A face built from helices offers a binder few deep pockets. On this one, exposed hydrophobic side chains lie among charged ones, so the chemical problem is to cover the greasy surface while leaving each charge with water or a partner. The target is a PhoU domain-containing protein from Vulcanisaeta, possibly just one domain of it.

Target sequence: MCCKLSELSIVESIIDLGLNSADILREAAMAFINGDVEDAMEVLDRRVTMRSKSLEVIKSIYGSSLHVDVGGRLMMIVESIRRISEYSYDIAEITLDTYG

Starting minibinder, 77 residues: MNEESEEEEEEEEEAASELKRALKRQRDEVKDIIEQIQKSPGKSSKSYDRVRKILKKAKDQPVDISSLMQEFVSADL

Structure prediction before any mutation:
Amino acid sequence: MCCKLSELSIVESIIDLGLNSADILREAAMAFINGDVEDAMEVLDRRVTMRSKSLEVIKSIYGSSLHVDVGGRLMMIVESIRRISEYSYDIAEITLDTYG
Amino acid sequence: MNEESEEEEEEEEEAASELKRALKRQRDEVKDIIEQIQKSPGKSSKSYDRVRKILKKAKDQPVDISSLMQEFVSADL
């Protein structure tokens, strides 16, 4: 289908990152609420996959023919998403410290 | 002004709108999580305070999303 700009694939990738970061955050928060050390460990295990997906999106932005201003704005959105995943890992670590 | 690229501008506006909706859903999700923690009988323990502070930072992350999206949509540059 085709709403096709080269940017559309990048935007879809960013949307996927955002949904993943929200899922990771919810899982981290619920692990903390439930005292579930195993779920907290699972959250931390997702760090590798999330970093890999984020790097692929960043490479896609740099490899695109986007104007530098547009690419920079997309990078800021990706950075905001990454911060949410980092907060999730912090919560998971607090869960391990509290209940582990 | 560039009528020949009107189709591309519409696709860019639709994509930006989709991204804006996804980021809003993420923000609403964080807000829901914060409410769930506040309802927990988890009390005011030190660990709960640390988690509440982190979630508040997460809630505030997309604070400039609207302006970023507006600039993305209006990128005449």

All the structures and binding effects here were predicted by a model, not measured at the bench. Each step mutated the best binder so far, the incumbent, and was compared with it.

The first step, Q36Y/K57V, left predicted affinity about the same. In binder helix 1, Q36 had grazed target M30, while the tyrosine lay against target I33. Position 57 in helix 2 leaned on target Y87 as either lysine or valine. The starting design remained the incumbent.

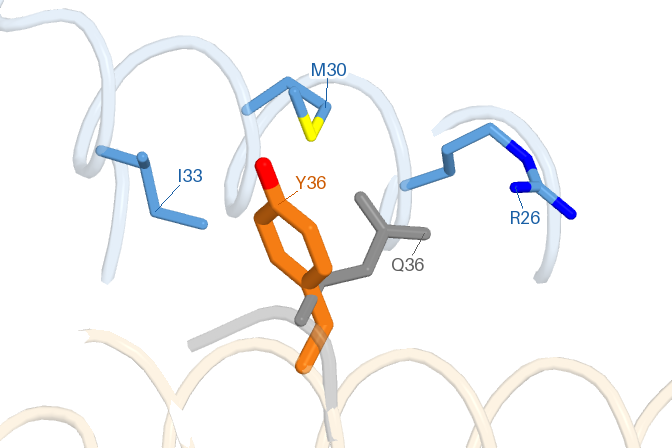
Q36Y near target R26, M30 and I33, with the old side chain gray, the new one orange and target residues blue. Dashes in these pictures mark polar contacts in a single prediction; the text counts only contacts that most of the models share.

With E8R/R25K/K57E, the modelled interaction was also essentially unchanged. R8, early in helix 1, formed a salt bridge with target E7, K25 stayed marginal, and E57 still met target Y87. Exposed ion pairs compete with water, which may explain why this one brought no evident gain.

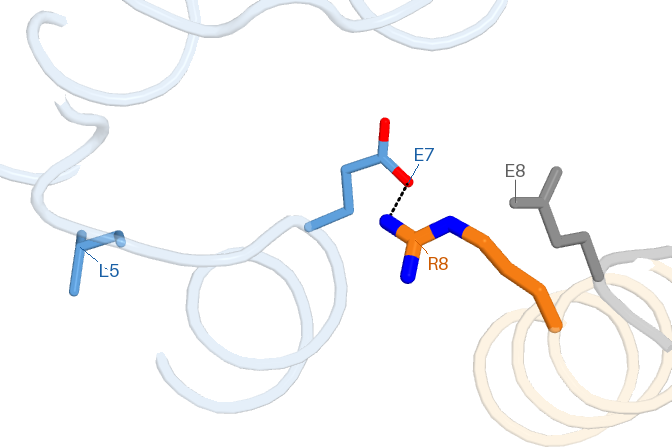
E8R beside target L5 and E7.

E11Q/Q26E/V51Y was expected to be a weaker binder. It could not be placed reliably, so only the old contacts offer clues. Q26 had hydrogen-bonded to target S21 and the G18 backbone, and V51, in helix 2, had nestled among target F32, I91 and I94. A buried charge or an oversized ring could have been responsible.

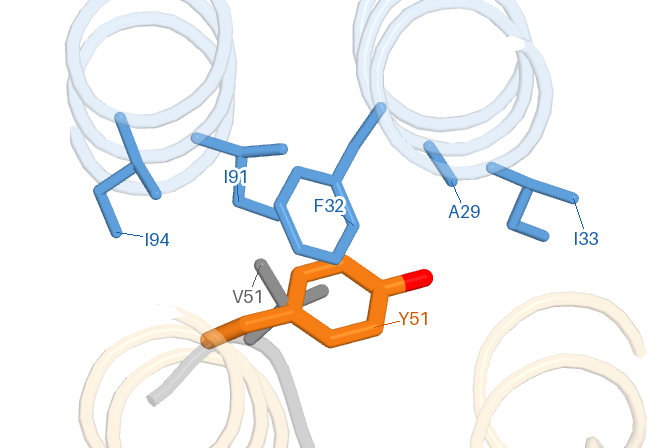
V51Y with target A29, F32, I33, I91 and I94.

Predicted affinity fell with L55H/L68M, again without a trustworthy pose. L55 had covered target L25 and I91, and L68, in helix 3, target M76 and I77. Polar histidine seems the poorer substitute on such surfaces, though it was never tried alone.

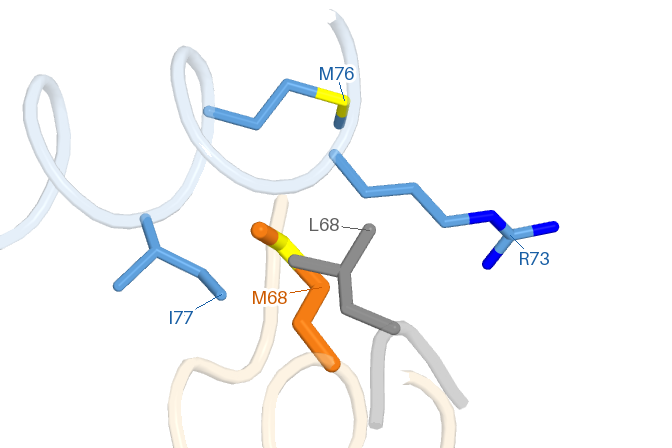
L68M near target R73, M76 and I77.

Q26I/I33D made no real difference to the modelled interaction. I26 gave up the glutamine's hydrogen bonds and rested on target L19. Further along helix 1, D33 traded hydrophobic contact with target L25, R26 and A29 for a salt bridge to that arginine. Gains and losses may have cancelled.

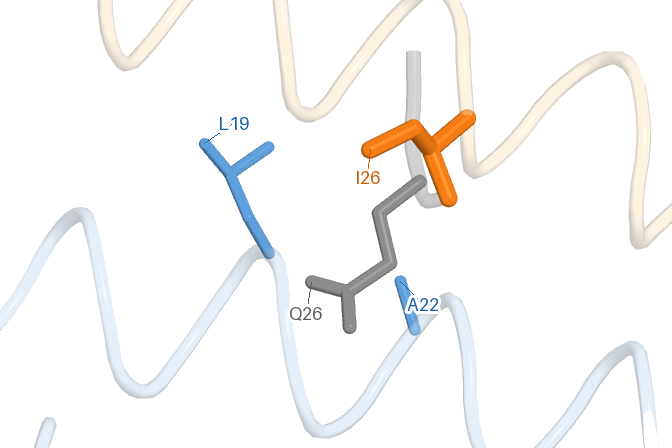
Q26I with target L19 and A22, the old binder laid onto the new pose.

After E14K/R25L/R50A, predicted affinity stayed level, although the pose was uncertain. The two helix 1 positions had made little or no contact, while alanine removed the long helix 2 side chain that had reached target I94.

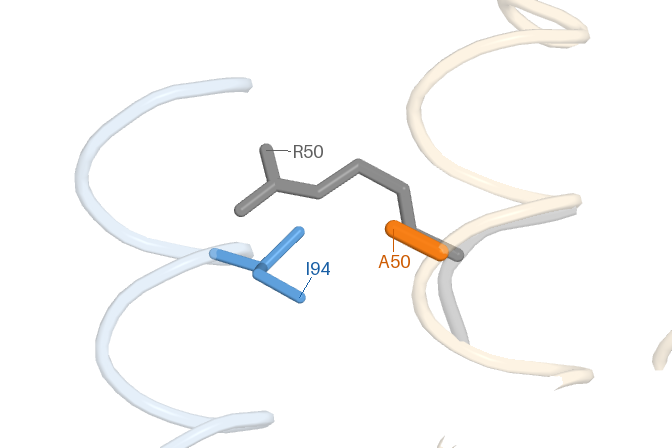
R50A next to target I94.

L23Q/E29A was expected to bind about as well as the incumbent. Position 23 had no lasting contact either way, and A29 lost the glutamate's contact with target R26, suggesting that this part of helix 1 contributed little through them.

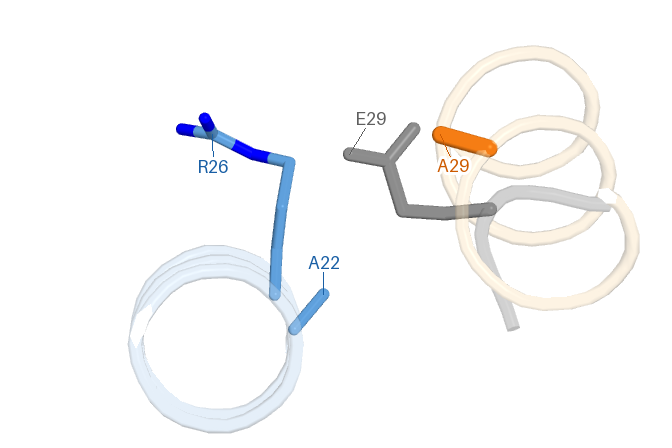
E29A with target A22 and R26.

The modelled interaction held steady through A15S/L68F. S15 only brushed the target. F68 kept target I77 and exchanged M76 for R73 and L74, while binder E71 stopped lying against that arginine. The ring apparently redistributed helix 3 packing without improving it.

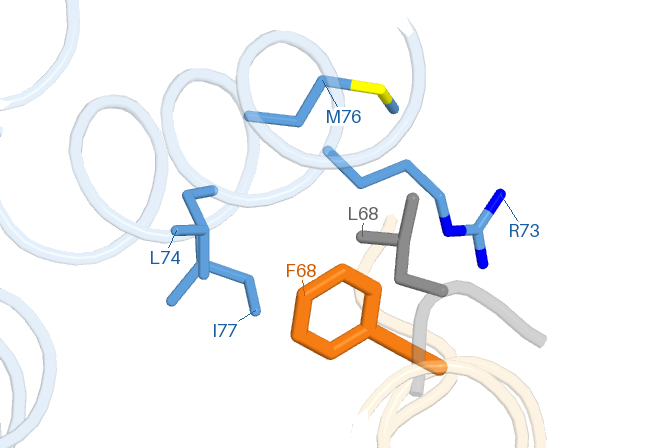
L68F among target R73, L74, M76 and I77.

For A58L/E71S, predicted affinity hardly moved, but the placement was doubtful. A58, in helix 2, had skimmed target L25, I84 and Y87, and E71 had formed a salt bridge with target R73. Whether leucine made up for that bridge could not be told.

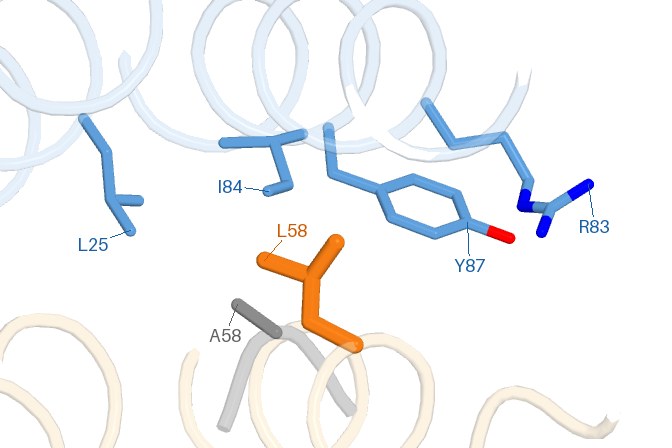
A58L facing target L25, R83, I84 and Y87.

V30T/I37V gave a modelled interaction of similar strength. In helix 1, the more polar T30 loosened contact with target L25, while V37 still reached target I33. The starting design was still the incumbent.

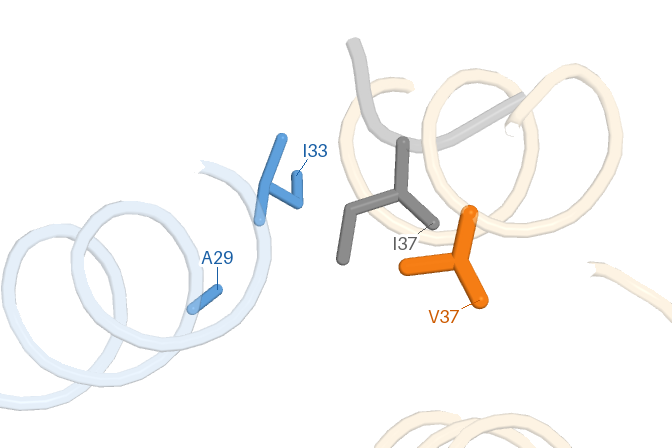
I37V beside target A29 and I33.

Predicted affinity rose with E11I/Q26T/Q61E, which became the incumbent. I11 gave a previously idle helix 1 position a hydrophobic partner, target L8. T26 lost the hydrogen bond to target S21 but kept the one to the G18 backbone. In the loop after helix 2, E61 retained the glutamine's hydrogen bond to target S80, adding another to Y87 and a salt bridge to R83. A carboxylate with several donors around it is a plausible source of the gain, though the three mutations were not separated.

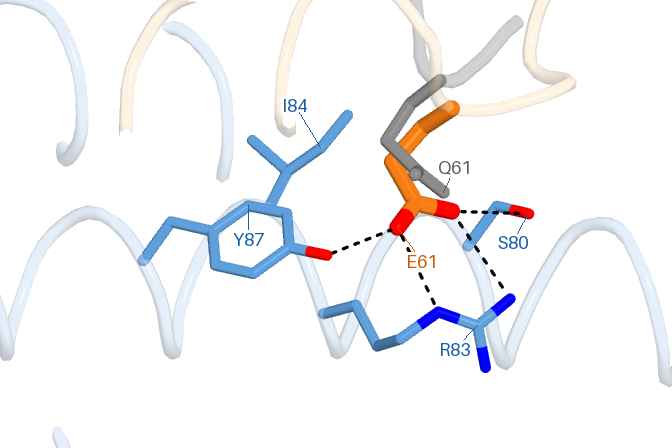
Q61E with target S80, R83, I84 and Y87.

V30M/Y48I/I54E weakened the modelled interaction. M30 and I48 kept their target partners, L25 and F32. In helix 2, however, E54 lost contact with target Y87 and brought a negative charge close to D90. That repulsion probably outweighed a new salt bridge between binder R50 and target D97.

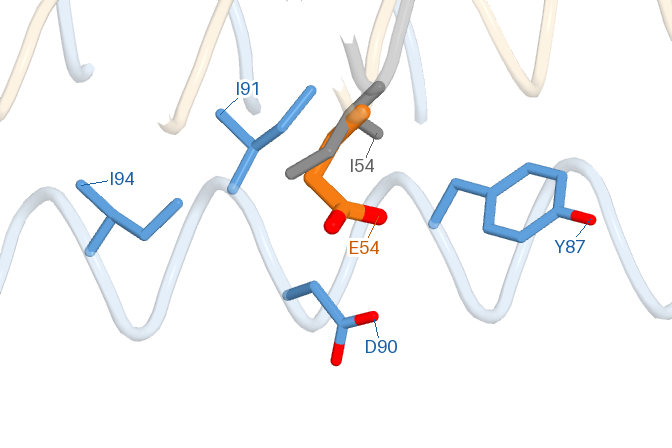
I54E near target Y87, D90, I91 and I94.

E8W/E12K/L19G was expected to bind more weakly. W8 added contact with target L8, but K12 lost the salt bridge to target K4, and G19 gave up most of the leucine's hold on target I14 and I15. Glycine also tends to destabilize helices, so helix 1 may have suffered twice.

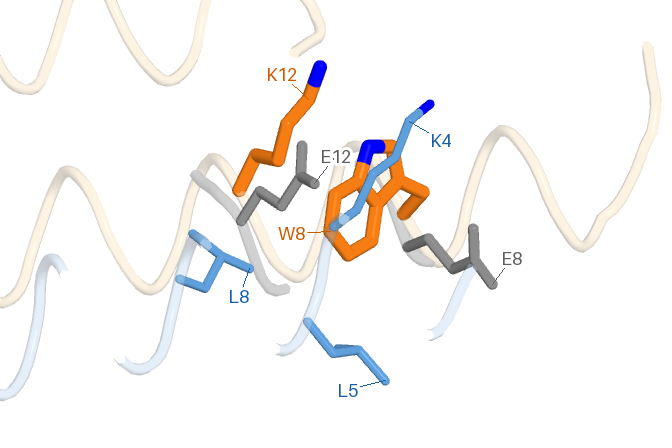
E8W and E12K with target K4, L5 and L8, the old binder laid onto the new pose.

With S40K/S47Y/V51I, predicted affinity fell sharply, and no dependable pose emerged. Loop residue S40 had been peripheral, but S47, in helix 2, had fitted against target F32 and hydrogen-bonded to T98. Enlarging both it and V51 may have crowded this patch.

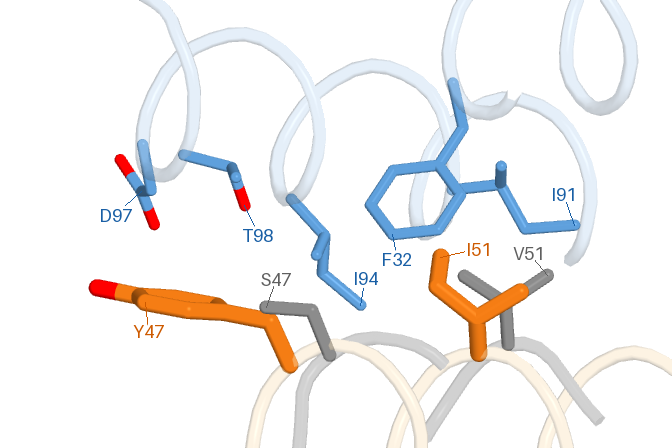
V51I and S47Y with target F32, I91, I94, D97 and T98.

The modelled interaction was likewise much weaker for I33W/S47F/R50L, whose placement was unresolved. Tryptophan added bulk where isoleucine had met target L25, R26 and A29, and phenylalanine could not keep the hydrogen bond to target T98. Both steep drops involved a ring at binder position 47, suggesting limited room without proving it.

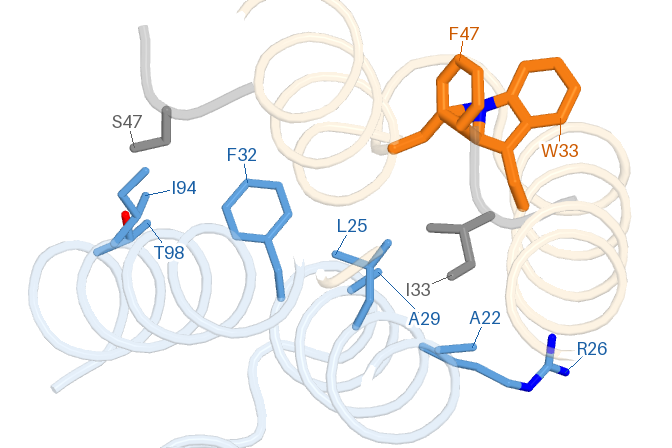
S47F and I33W with target A22, L25, R26, A29, F32, I94 and T98, the variant laid onto the earlier design's pose.

I37A/R50F lowered predicted affinity and left the pose unclear. Alanine may have been too short to reach target I33, or phenylalanine awkward beside target I94.

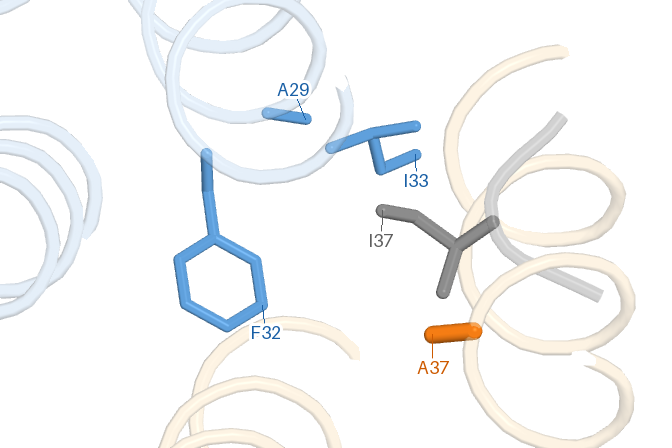
I37A near target A29, F32 and I33.

I37V/A75I was expected to be a stronger binder and became the incumbent. V37 still met target I33, now joined by binder S40. I75, in the tail after helix 3, only grazed target D69, V70 and R73. These small changes do not clearly explain the gain, and I37V had earlier been part of a neutral pair.

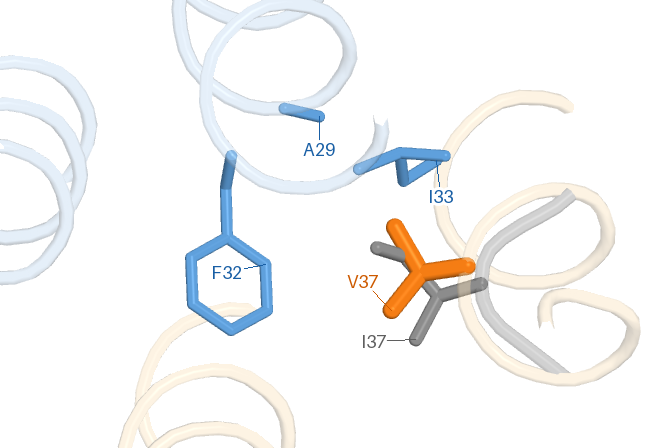
I37V with target A29, F32 and I33.

The modelled interaction got much stronger with Q36M/I54L, the next incumbent. Where glutamine had hovered at the edge, M36 lay across target A29, M30 and I33, a good match for a flexible nonpolar chain. L54 kept target Y87, D90 and I91, and its different branching may have seated helix 2 better, since binder A58 now packed against target I84. Binder E8 also gained a salt bridge to target K4. Neither mutation was tested alone.

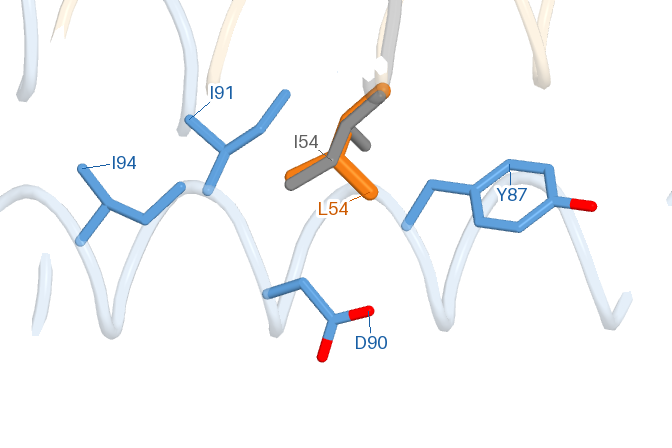
I54L against target Y87, D90, I91 and I94.

Predicted affinity dropped with E61K/L68Y/L77F. Y68 kept target M76 and I77, and terminal F77 settled on target V70. K61 stayed in its site but lost both hydrogen bonds and the salt bridge, putting a positive charge beside target R83. This probably cost more than the added packing returned.

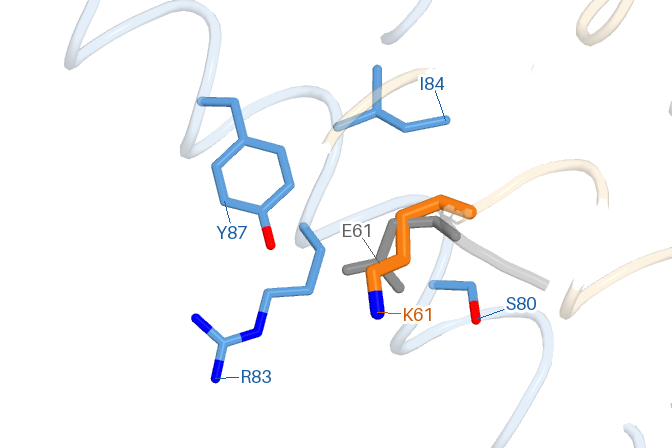
E61K with target S80, R83, I84 and Y87.

The best design overall therefore carried E11I/Q26T/Q36M/I37V/I54L/Q61E/A75I. It had a confidently modelled interface and was expected to be a far stronger binder than the start.

Final sequence: MNEESEEEEEIEEEAASELKRALKRTRDEVKDIIEMVQKSPGKSSKSYDRVRKLLKKAKDEPVDISSLMQEFVSIDL

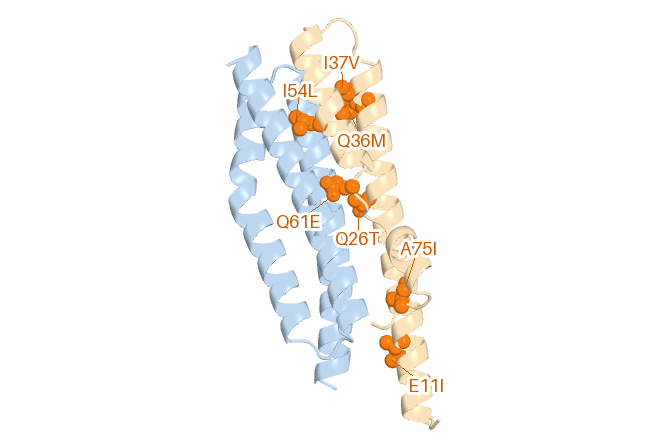
The final complex, with the target pale blue, the binder pale orange and side chains that differ from the start as orange spheres.

For this target, the predictions favor broad hydrophobic cover with a few well-placed polar groups, bearing in mind that mutations always came in sets. In helix 1, that means leucine at 19 against target I14, and aliphatic residues at 30, 33, 36 and 37 over the stretch from target L25 to I33, notably methionine at 36. In helix 2, it means valine at 51 and leucines at 54 and 55 around target I91. Helix 3 adds hydrophobic contact with target I77 through positions 65 and 68.

The favored polar residues are a small serine at 47 for target T98, a hydrogen-bond donor such as threonine at 26 for the target G18 backbone, and glutamate at 61 for target S80, R83 and Y87. The predictions argue against rings at 47 or 51, an acid at 54, a positive charge at 61, histidine at 55 and glycine at 19.